# Computational notebook: a nanobody against acetolactate synthase

An arginine on an edge of exposed strand was the landmark of this site: a positive charge with several glutamates nearby and greasy side chains in between. It belongs to acetolactate synthase from *Edaphobacter*, an enzyme of branched-chain amino acid synthesis; the chain used may be one domain of it. The binder was a nanobody. Structures and outcomes alike were computed, and none was measured.

Target sequence: MVWTYRITAVARPRLVMRLAQVYDQHLLEIDRMSIVRERDVTAVRIEVQCDEYLAHRIHAKLYRLTDIAHVELSNAQEGIVSEGDIPSPNAPSQFDPMTPQP

Starting nanobody: QVQLVESGGGLVQAGGSLRLSCAVSGRTFSSYAMGWFRQAPGKEREFVAGISASDGSTYVADSAKGRFTISRDNAKNSVYLQMDSLKPEDTALYYCAANRGALLIFLRNPMFIDYWGQGTQVTVSS

The predicted pose of the binder on its target:
């Protein structure tokens, strides 16, 4: 089953490497990775193939990474099945850089 | 499978108004960031406006700022683009677009768009 992760995070060196390492530790190959950087936030879309149990475990691990502000897990049939915001003084909560900013 | 069907296009005189509608099939419309793109003949498809699923925040491209308003009605699974003070340069094929995520940032690049409508033509005469 194809799972899509949509991640927003504070733009930091090694963020992409830390994200990829989560999948590598579970012996998953990333089928697609797309990155958009806006100001001090990085948005990443990752697609992998795995079972639902493993997809939720990876989501939980991503959710707990440093500098992660938002993680959405979805598949094509059901849409968003898991999401979470991380309360952090340095990470934006529900940050969306396309939203008008002062 | 999700389908997007646009309506409301047509011919209008400069300075006039149109309201575009996009009906979205599927049970998860309320979780999708939704947007409008347009493509004039000989030009690339460009972002016009988007609306977040997370908090309903909107963003309108500079070329349409102050003239176009995007809104959504989750009860009707629909997205709308109110276009006021239309100019001949607004003439284009207008596409509804959806991203399976809630945030506007994933609408900025067409490569993040998961679903496209077939488009509705807007023609503004001088």
């Amino acid at each position: 089953m194809v799972w899509t992760y949509r991640i927003t995070a504070v733009a930091r060196p090694r963020l992409v490497m830390r994200l990829a390492q989560v999948y590598d530790q579970h012996l998953l190959e990333i089928d697609r990775m797309s990155i958009v950087r806006e100001r001090d936030v990085t948005a990443v879309r990752i697609e992998v193939q795995c079972d639902e149990y493993l997809a939720h475990r990876i989501h939980a691990k991503l959710y707990r990474l440093t500098d992660i502000a938002h993680v959405e897990l979805s598949n094509a049939q059901e849409g968003i099945v898991s999401e979470g915001d991380i309360p952090s003084p340095n990470a934006p909560s529900q940050f969306d850089p396309m939203t008008p900013q002062p | 499978q999700v389908q997007l069907v646009e309506s409301g296009g047509g011919l209008v005189q400069a300075g006039g108004s149109l309201r575009l509608s996009c009906a979205v099939s599927g049970r998860t419309f309320s979780s999708y960031a939704m947007g409008w793109f347009r493509q004039a003949p000989g030009k690339e498809r460009e972002f016009v406006a988007g609306i977040s699923a997370s908090d309903g925040s909107t963003y309108v491209a500079d070329s349409a700022k102050g003239r176009f308003t995007i809104s959504r009605d989750n009860a009707k699974n629909s997205v709308y683009l109110q276009m006021d003070s239309l100019k001949p340069e607004d003439t284009a094929l207008y596409y509804c677009a959806a991203n399976r995520g809630a945030l506007l940032i994933f609408l900025r690049n067409p490569m993040f768009i998961d679903y496209w409508g077939q488009g509705t033509q807007v023609t503004v005469s001088s």

Numbering is sequential along each chain. The arginine is the target's R6. Around it lie the target's acidic E38, E72 and E83, greasy I7, V36, A43, V44 and I80, and a loop carrying D96 and M98. Each mutant was built on the template, the best design so far.

## 1. R100L and A102L

The first mutant changed two residues of the nanobody's third loop, CDR3: R100L and A102L. It was expected to be a far stronger binder than the start, and became the template. The start had no reliable modelled pose, so its old contacts are unknown. In the mutant, L100 lay against the target's G79, while L102 covered E72 and I80 and made a backbone hydrogen bond to E72. Two greasy side chains probably suited this patch better than a charge and a small methyl.

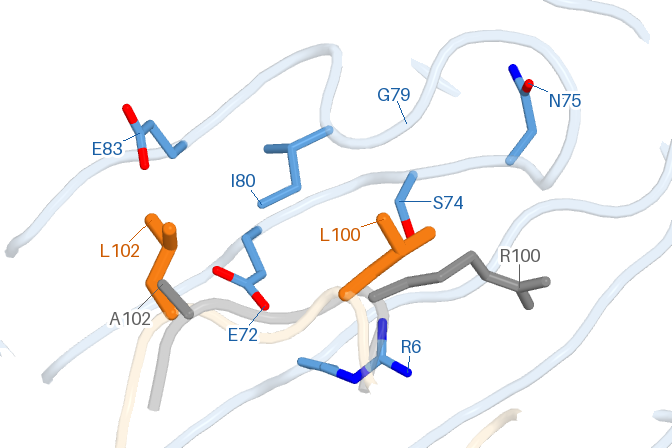
Close-up of R100L and A102L near target residues E72, G79 and I80, with the old side chains gray, the new ones orange and the target's residues blue. The close-ups each come from a single predicted structure, whose polar contacts are dashed; some don't hold up in repeat predictions, and the text doesn't count them.

## 2. S52K, L104F and M111Q

This mutant combined S52K in CDR2 with L104F and M111Q in CDR3. A predicted gain followed, and it became the template. S52 and L104 had both touched the target's M98. K52 instead formed a salt bridge with D96, and F104 rested on D96 with a backbone hydrogen bond to it. Q111 kept V36, lost its packing on S34, and gained a backbone hydrogen bond there. Y59 also reached M98. Lysine's charge opposite D96 may have helped, but the three mutations were not separated.

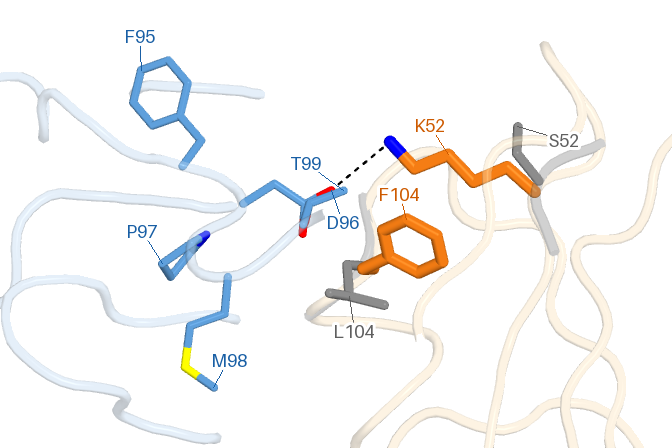
Close-up of S52K and L104F beside target residues D96 and M98.

## 3. R108T and D114M

Two charged CDR3 residues were replaced, by R108T and D114M. The mutant was expected to be a weaker binder, and the template stayed. R108 had paired with the target's E38 and D96, and D114 with R6 and R45. T108 touched only M98, and M114 grazed R6. New contacts from L100, L102 and L103 did not make up the difference. Neither replacement carries a charge, which probably explains the loss.

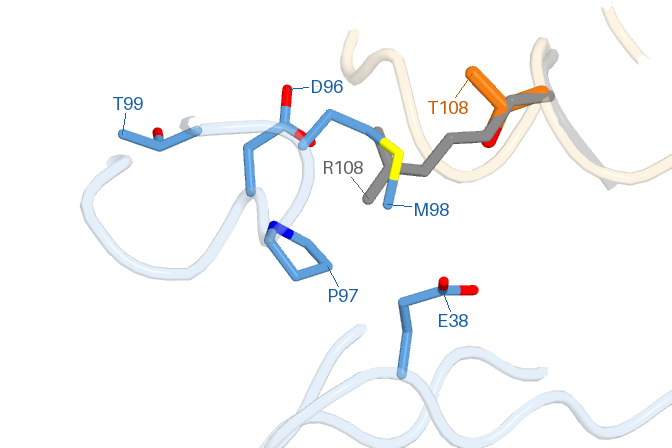
Close-up of R108T near target residues E38, D96 and M98.

## 4. S57N, L103F and F112L

S57N in CDR2 was joined by L103F and F112L in CDR3. The prediction was a loss, so the template was kept. F112 had covered the target's S34, V36, A43, V44 and R45; L112 held only S34 and V36. F103 kept H70 but not D96, and N57 lost a faint touch on P100. Leucine is smaller than phenylalanine and likely covered less of the strand, though the other mutations may have contributed.

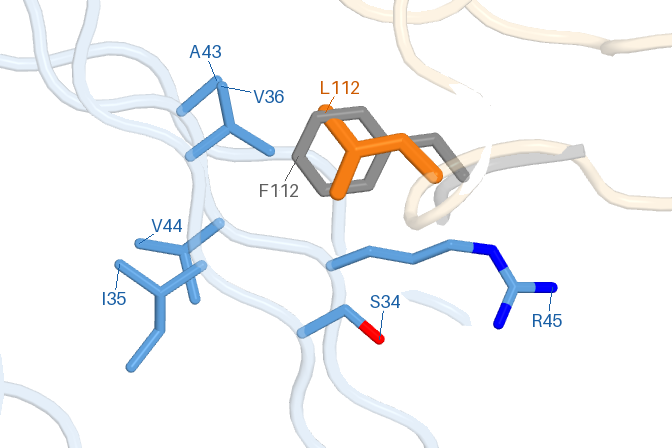
Close-up of F112L over target residues S34, V36, A43, V44 and R45.

## 5. I105F and N109P

Both mutations, I105F and N109P, fell in CDR3. The mutant was expected to be a much weaker binder and was dropped. In the template, I105 sat on the target's E38 and A43 with a backbone hydrogen bond to D96, while N109 touched V36 and hydrogen-bonded to E38. The mutant's pose was too uncertain to read. Proline's side chain cannot replace asparagine's hydrogen bond, one plausible cause.

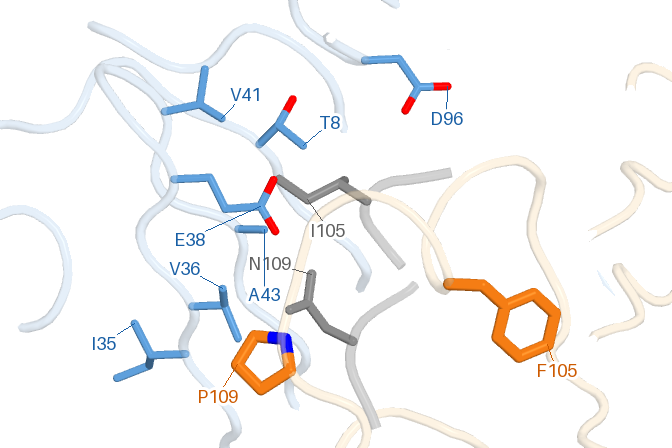
Close-up of I105F and N109P, laid onto the earlier design's pose, near target residues V36, E38, A43 and D96.

## 6. G101K and F106M

Next came G101K and F106M, again in CDR3. A large predicted loss left the template unchanged. G101 had only brushed the target's R6 and E72, whereas F106 had covered R6, I7, T8 and A43. No dependable pose emerged for the mutant. Methionine lacks the broad aromatic ring that F106 laid across this patch, which may have mattered; the lysine cannot be ruled out.

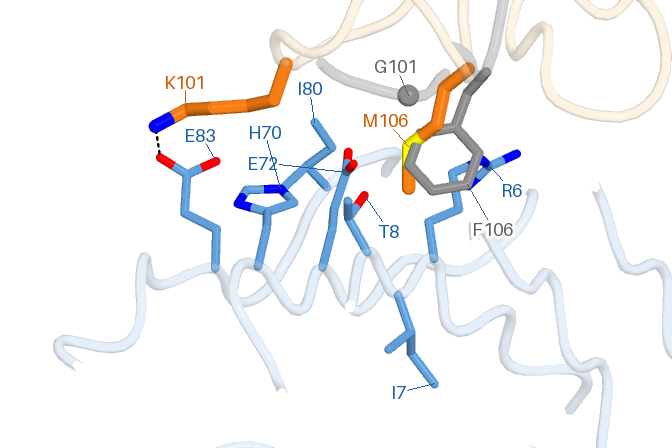
Close-up of G101K and F106M near target residues R6, I7, T8, A43 and E72.

## 7. S57G and Y59F

In CDR2, S57G was paired with Y59F. The mutant was predicted to bind about as well as the template, which stayed in place. S57 had grazed the target's P100 and Y59 had rested on M98; both contacts disappeared. These were probably minor contacts, since losing them together changed so little.

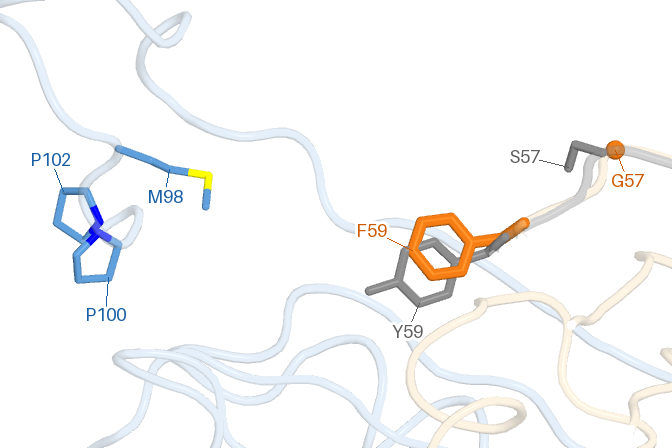
Close-up of S57G and Y59F near target residues M98 and P100.

## 8. D55G and I105S

D55G in CDR2 was combined with I105S in CDR3. The mutant was expected to be a far weaker binder, and the template held. D55 had made no steady contact, while I105 had covered the target's E38 and A43 and hydrogen-bonded through its backbone to D96. The mutant had no trustworthy pose. Serine is small and polar, and probably a poor substitute for isoleucine's greasy bulk.

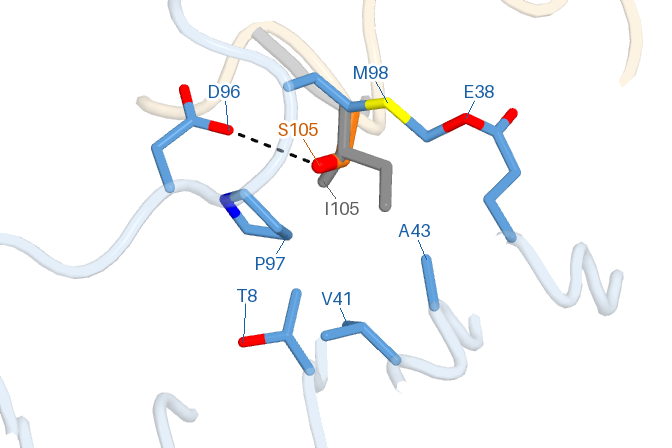
Close-up of I105S near target residues E38, A43 and D96.

## 9. K52F and I105P

The mutations were K52F in CDR2 and I105P in CDR3. Binding was predicted to fall sharply, so the template remained. K52's salt bridge with the target's D96 vanished, and F52 found no steady partner. P105 merely grazed A43, having lost E38 and the backbone bond to D96. N109 also lost its hydrogen bond to E38, while F106 gained V44 and F112 gained I35. Phenylalanine cannot answer the charge of D96, a likely part of the loss.

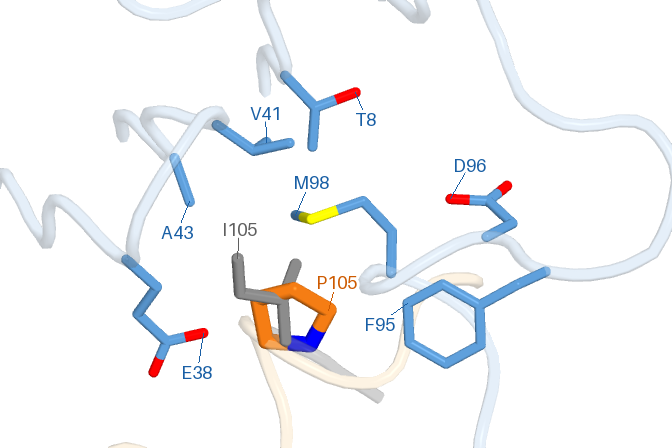
Close-up of I105P near target residues E38, A43 and D96.

## 10. T58V and D114S

T58V in CDR2 accompanied D114S in CDR3. This gave a large predicted loss, and the template was retained. T58 had only skimmed the target's P100, and V58 lost even that. D114 had bridged R6 and R45; S114 just grazed them. Q111 also lost its backbone hydrogen bond to S34. Serine has no negative charge to offer two arginines, the likeliest reason.

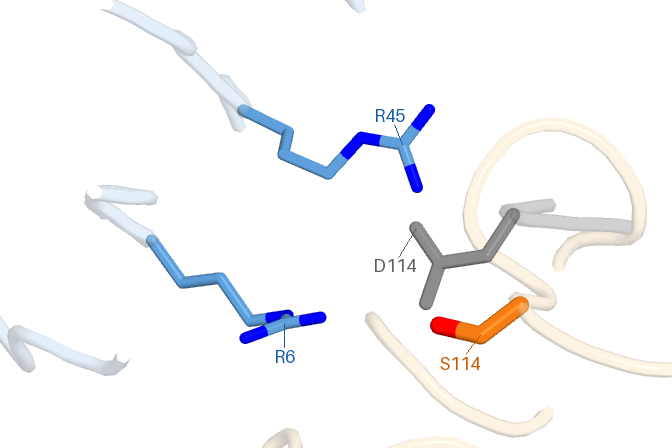
Close-up of D114S between target residues R6 and R45.

## 11. G101N and F104L

Two more CDR3 mutations were tried, G101N and F104L. The mutant was expected to be much the weaker binder, and the template stood. N101 brushed the target's R6, E72 and I80, little more than G101 had. L104 moved onto M98, giving up the packing and backbone hydrogen bond at D96. L100 gained S74 and a backbone hydrogen bond to R6. These modest changes do not fully explain so large a drop.

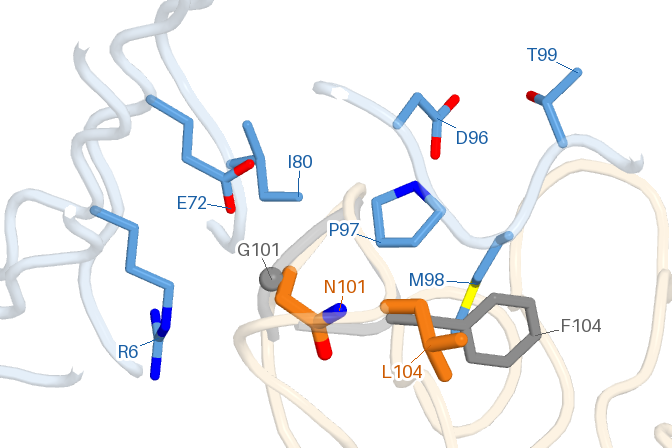
Close-up of G101N and F104L near target residues R6, E72, I80, D96 and M98.

## 12. R27S, Y59G and F106I

This mutant carried R27S in CDR1, Y59G in CDR2 and F106I in CDR3. It was predicted to bind far more weakly, and the template did not change. R27 had grazed the target's Q77, Y59 had touched M98, and F106 had covered R6, I7, T8 and A43. No reliable pose was found. Isoleucine is greasy but not aromatic, so losing the ring at 106 may have hurt, though three mutations came at once.

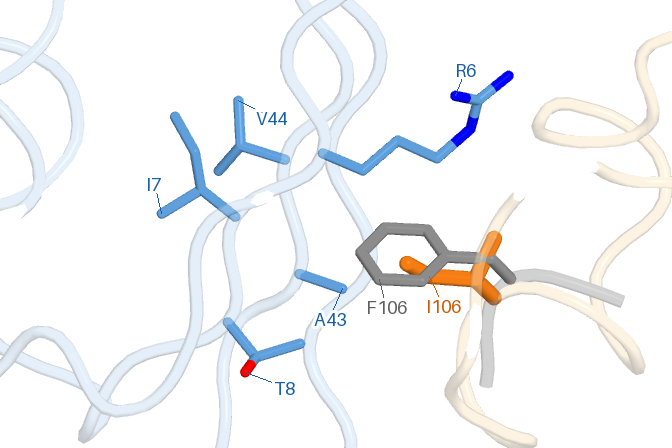
Close-up of F106I near target residues R6, I7, T8 and A43.

## 13. N99D and N109H

N99D and N109H both altered CDR3. The mutant was expected to be a stronger binder and became the new template. N99 had hydrogen-bonded to the target's R6; D99 made a salt bridge with it. H109 kept N109's hydrogen bond to E38 and its packing on V36, and added packing on E38. A negative charge facing R6 probably helped, but the two contributions were not isolated.

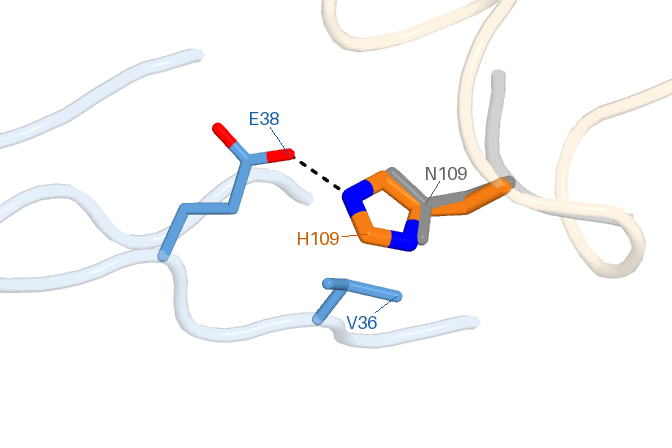
Close-up of N109H near target residues V36 and E38.

## 14. D99A, F104L and Q111F

Three CDR3 mutations, D99A, F104L and Q111F, were made on the new template. A large predicted loss followed, and the template was kept. A99 only grazed the target's R6, where D99 had formed a salt bridge. L104 exchanged M98 for T99 and a backbone hydrogen bond to D96. F111 kept its backbone bond to S34 but lost its packing on S34 and V36. L100 and F112 gained backbone hydrogen bonds to R6. Alanine's lack of charge was a probable cost.

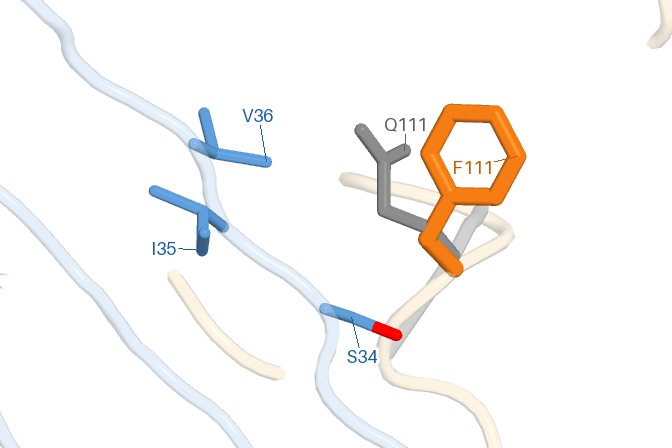
Close-up of Q111F near target residues S34 and V36.

## 15. L102A, F104L and Q111M

L102A, F104L and Q111M also all lay in CDR3. The mutant was expected to be a weaker binder, leaving the template as it was. A102 kept the backbone hydrogen bond to the target's E72 but no longer covered E72, I80 and E83. L104 still touched M98. M111 held S34 and V36 without the backbone bond to S34. F112 gained a backbone bond to R45 but lost V44. Alanine was probably too small to fill leucine's place.

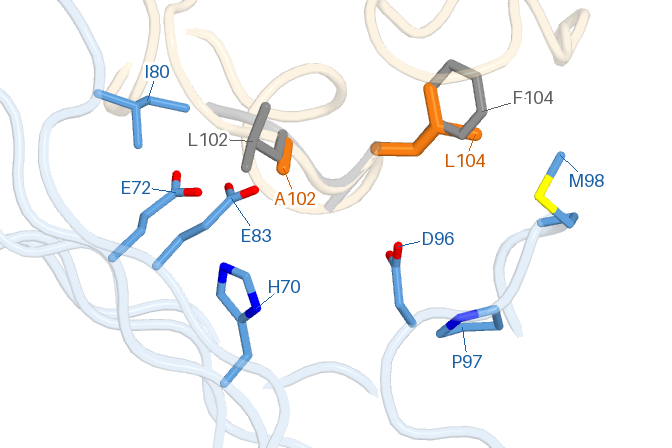
Close-up of L102A and F104L near target residues E72, I80, E83 and M98.

## 16. L103M and F106E

In CDR3, L103M was joined by F106E. The prediction was a much weaker binder, and the template survived. L103 had rested on the target's H70, and F106 on R6, I7, T8 and A43. The mutant's pose could not be trusted. Burying glutamate's charge against greasy I7 and A43 was probably unfavorable.

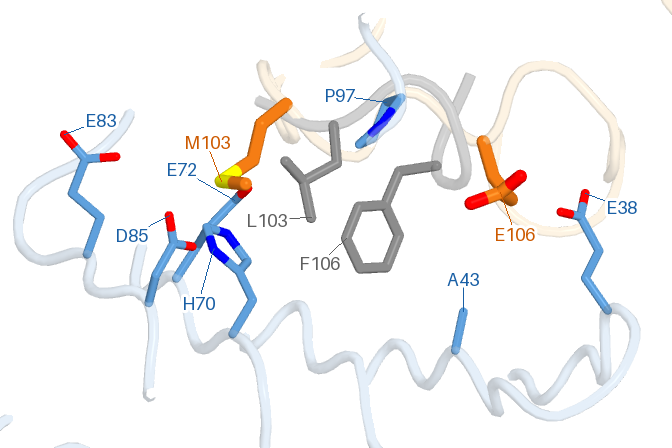
Close-up of L103M and F106E, laid onto the earlier design's pose, near target residues A43 and H70.

## 17. F112R and D114E

F112R and D114E changed the end of CDR3. Predicted binding dropped steeply, so the template stayed. F112 had covered the target's S34, V36, A43, V44 and R45, and D114 had paired with R6 and R45. No dependable pose replaced these contacts. Glutamate keeps the negative charge, but R112 brings a positive one towards R45, a likely source of repulsion.

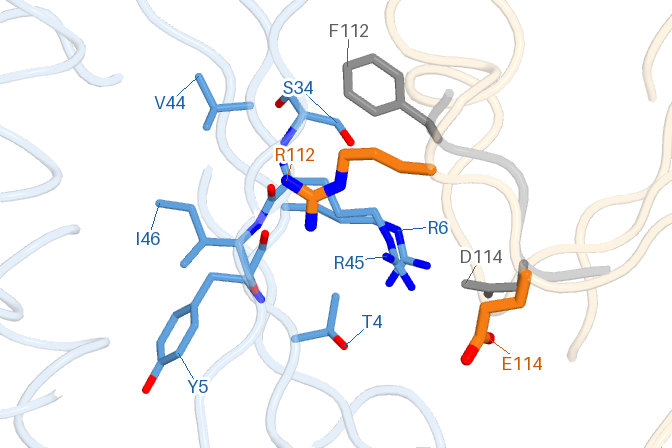
Close-up of F112R and D114E, laid onto the earlier design's pose, near target residues R6, S34, V44 and R45.

## 18. G101L, L102Y and F104I

The mutations here were G101L, L102Y and F104I, all in CDR3. The mutant was expected to be a far weaker binder, and the template was not replaced. L101 gained packing on the target's R6, and S57 on P100. Y102, however, only grazed E72, I80 and E83 and lost the backbone hydrogen bond to E72. I104 skimmed D96 instead of resting on M98, and F112 lost V44. Tyrosine's larger, more polar side chain probably fitted leucine's place poorly.

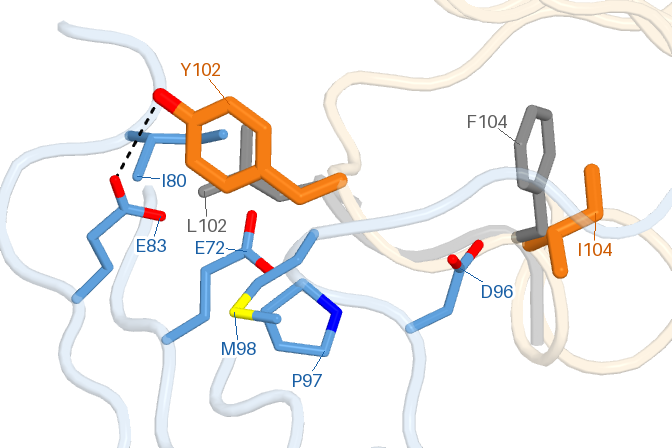
Close-up of L102Y and F104I near target residues E72, I80, E83, D96 and M98.

## The best design

The best design overall was the N99D and N109H mutant, predicted to bind far better than the start, with a confident modelled interface.

Final nanobody: QVQLVESGGGLVQAGGSLRLSCAVSGRTFSSYAMGWFRQAPGKEREFVAGIKASDGSTYVADSAKGRFTISRDNAKNSVYLQMDSLKPEDTALYYCAADLGLLFIFLRHPQFIDYWGQGTQVTVSS

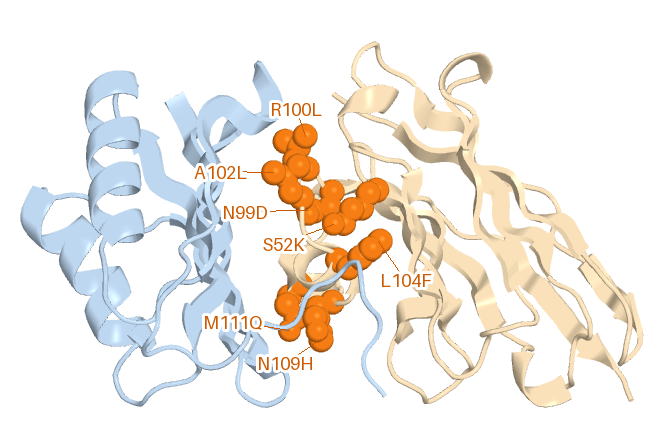
The whole final complex, with the target pale blue, the binder pale orange and the side chains that differ from the start shown as orange spheres.

## What this target wants from a binder

The predictions favor a long CDR3 that matches charges at the rim and lays greasy side chains between them. Acidic residues at 99 and 114 suit the target's R6 and R45; uncharged replacements at either position accompanied losses. D114E also failed, but alongside F112R, so glutamate remains untested on its own. Arginine at 108 suits E38, and histidine at 109 can hydrogen-bond to it.

Between these, the predictions favor phenylalanine at 106 and 112, isoleucine at 105, and leucine at 102, where alanine and tyrosine both accompanied losses. Phenylalanine at 104 looks better than leucine or isoleucine, and glutamine at 111 better than phenylalanine or methionine, though always in mixed company. Glycine at 101 is best left alone: lysine, asparagine and leucine each came with a large loss. Lysine at 52 is less certain, since its pairing with D96 is absent from the final interface.

Avoid charge or small polar groups in the greasy centre, and proline at 105 or 109. CDR2 positions 57 and 59 tolerated a mild double change, so they seem to matter less. Because nearly every mutant mixed mutations, these are leanings to test one at a time.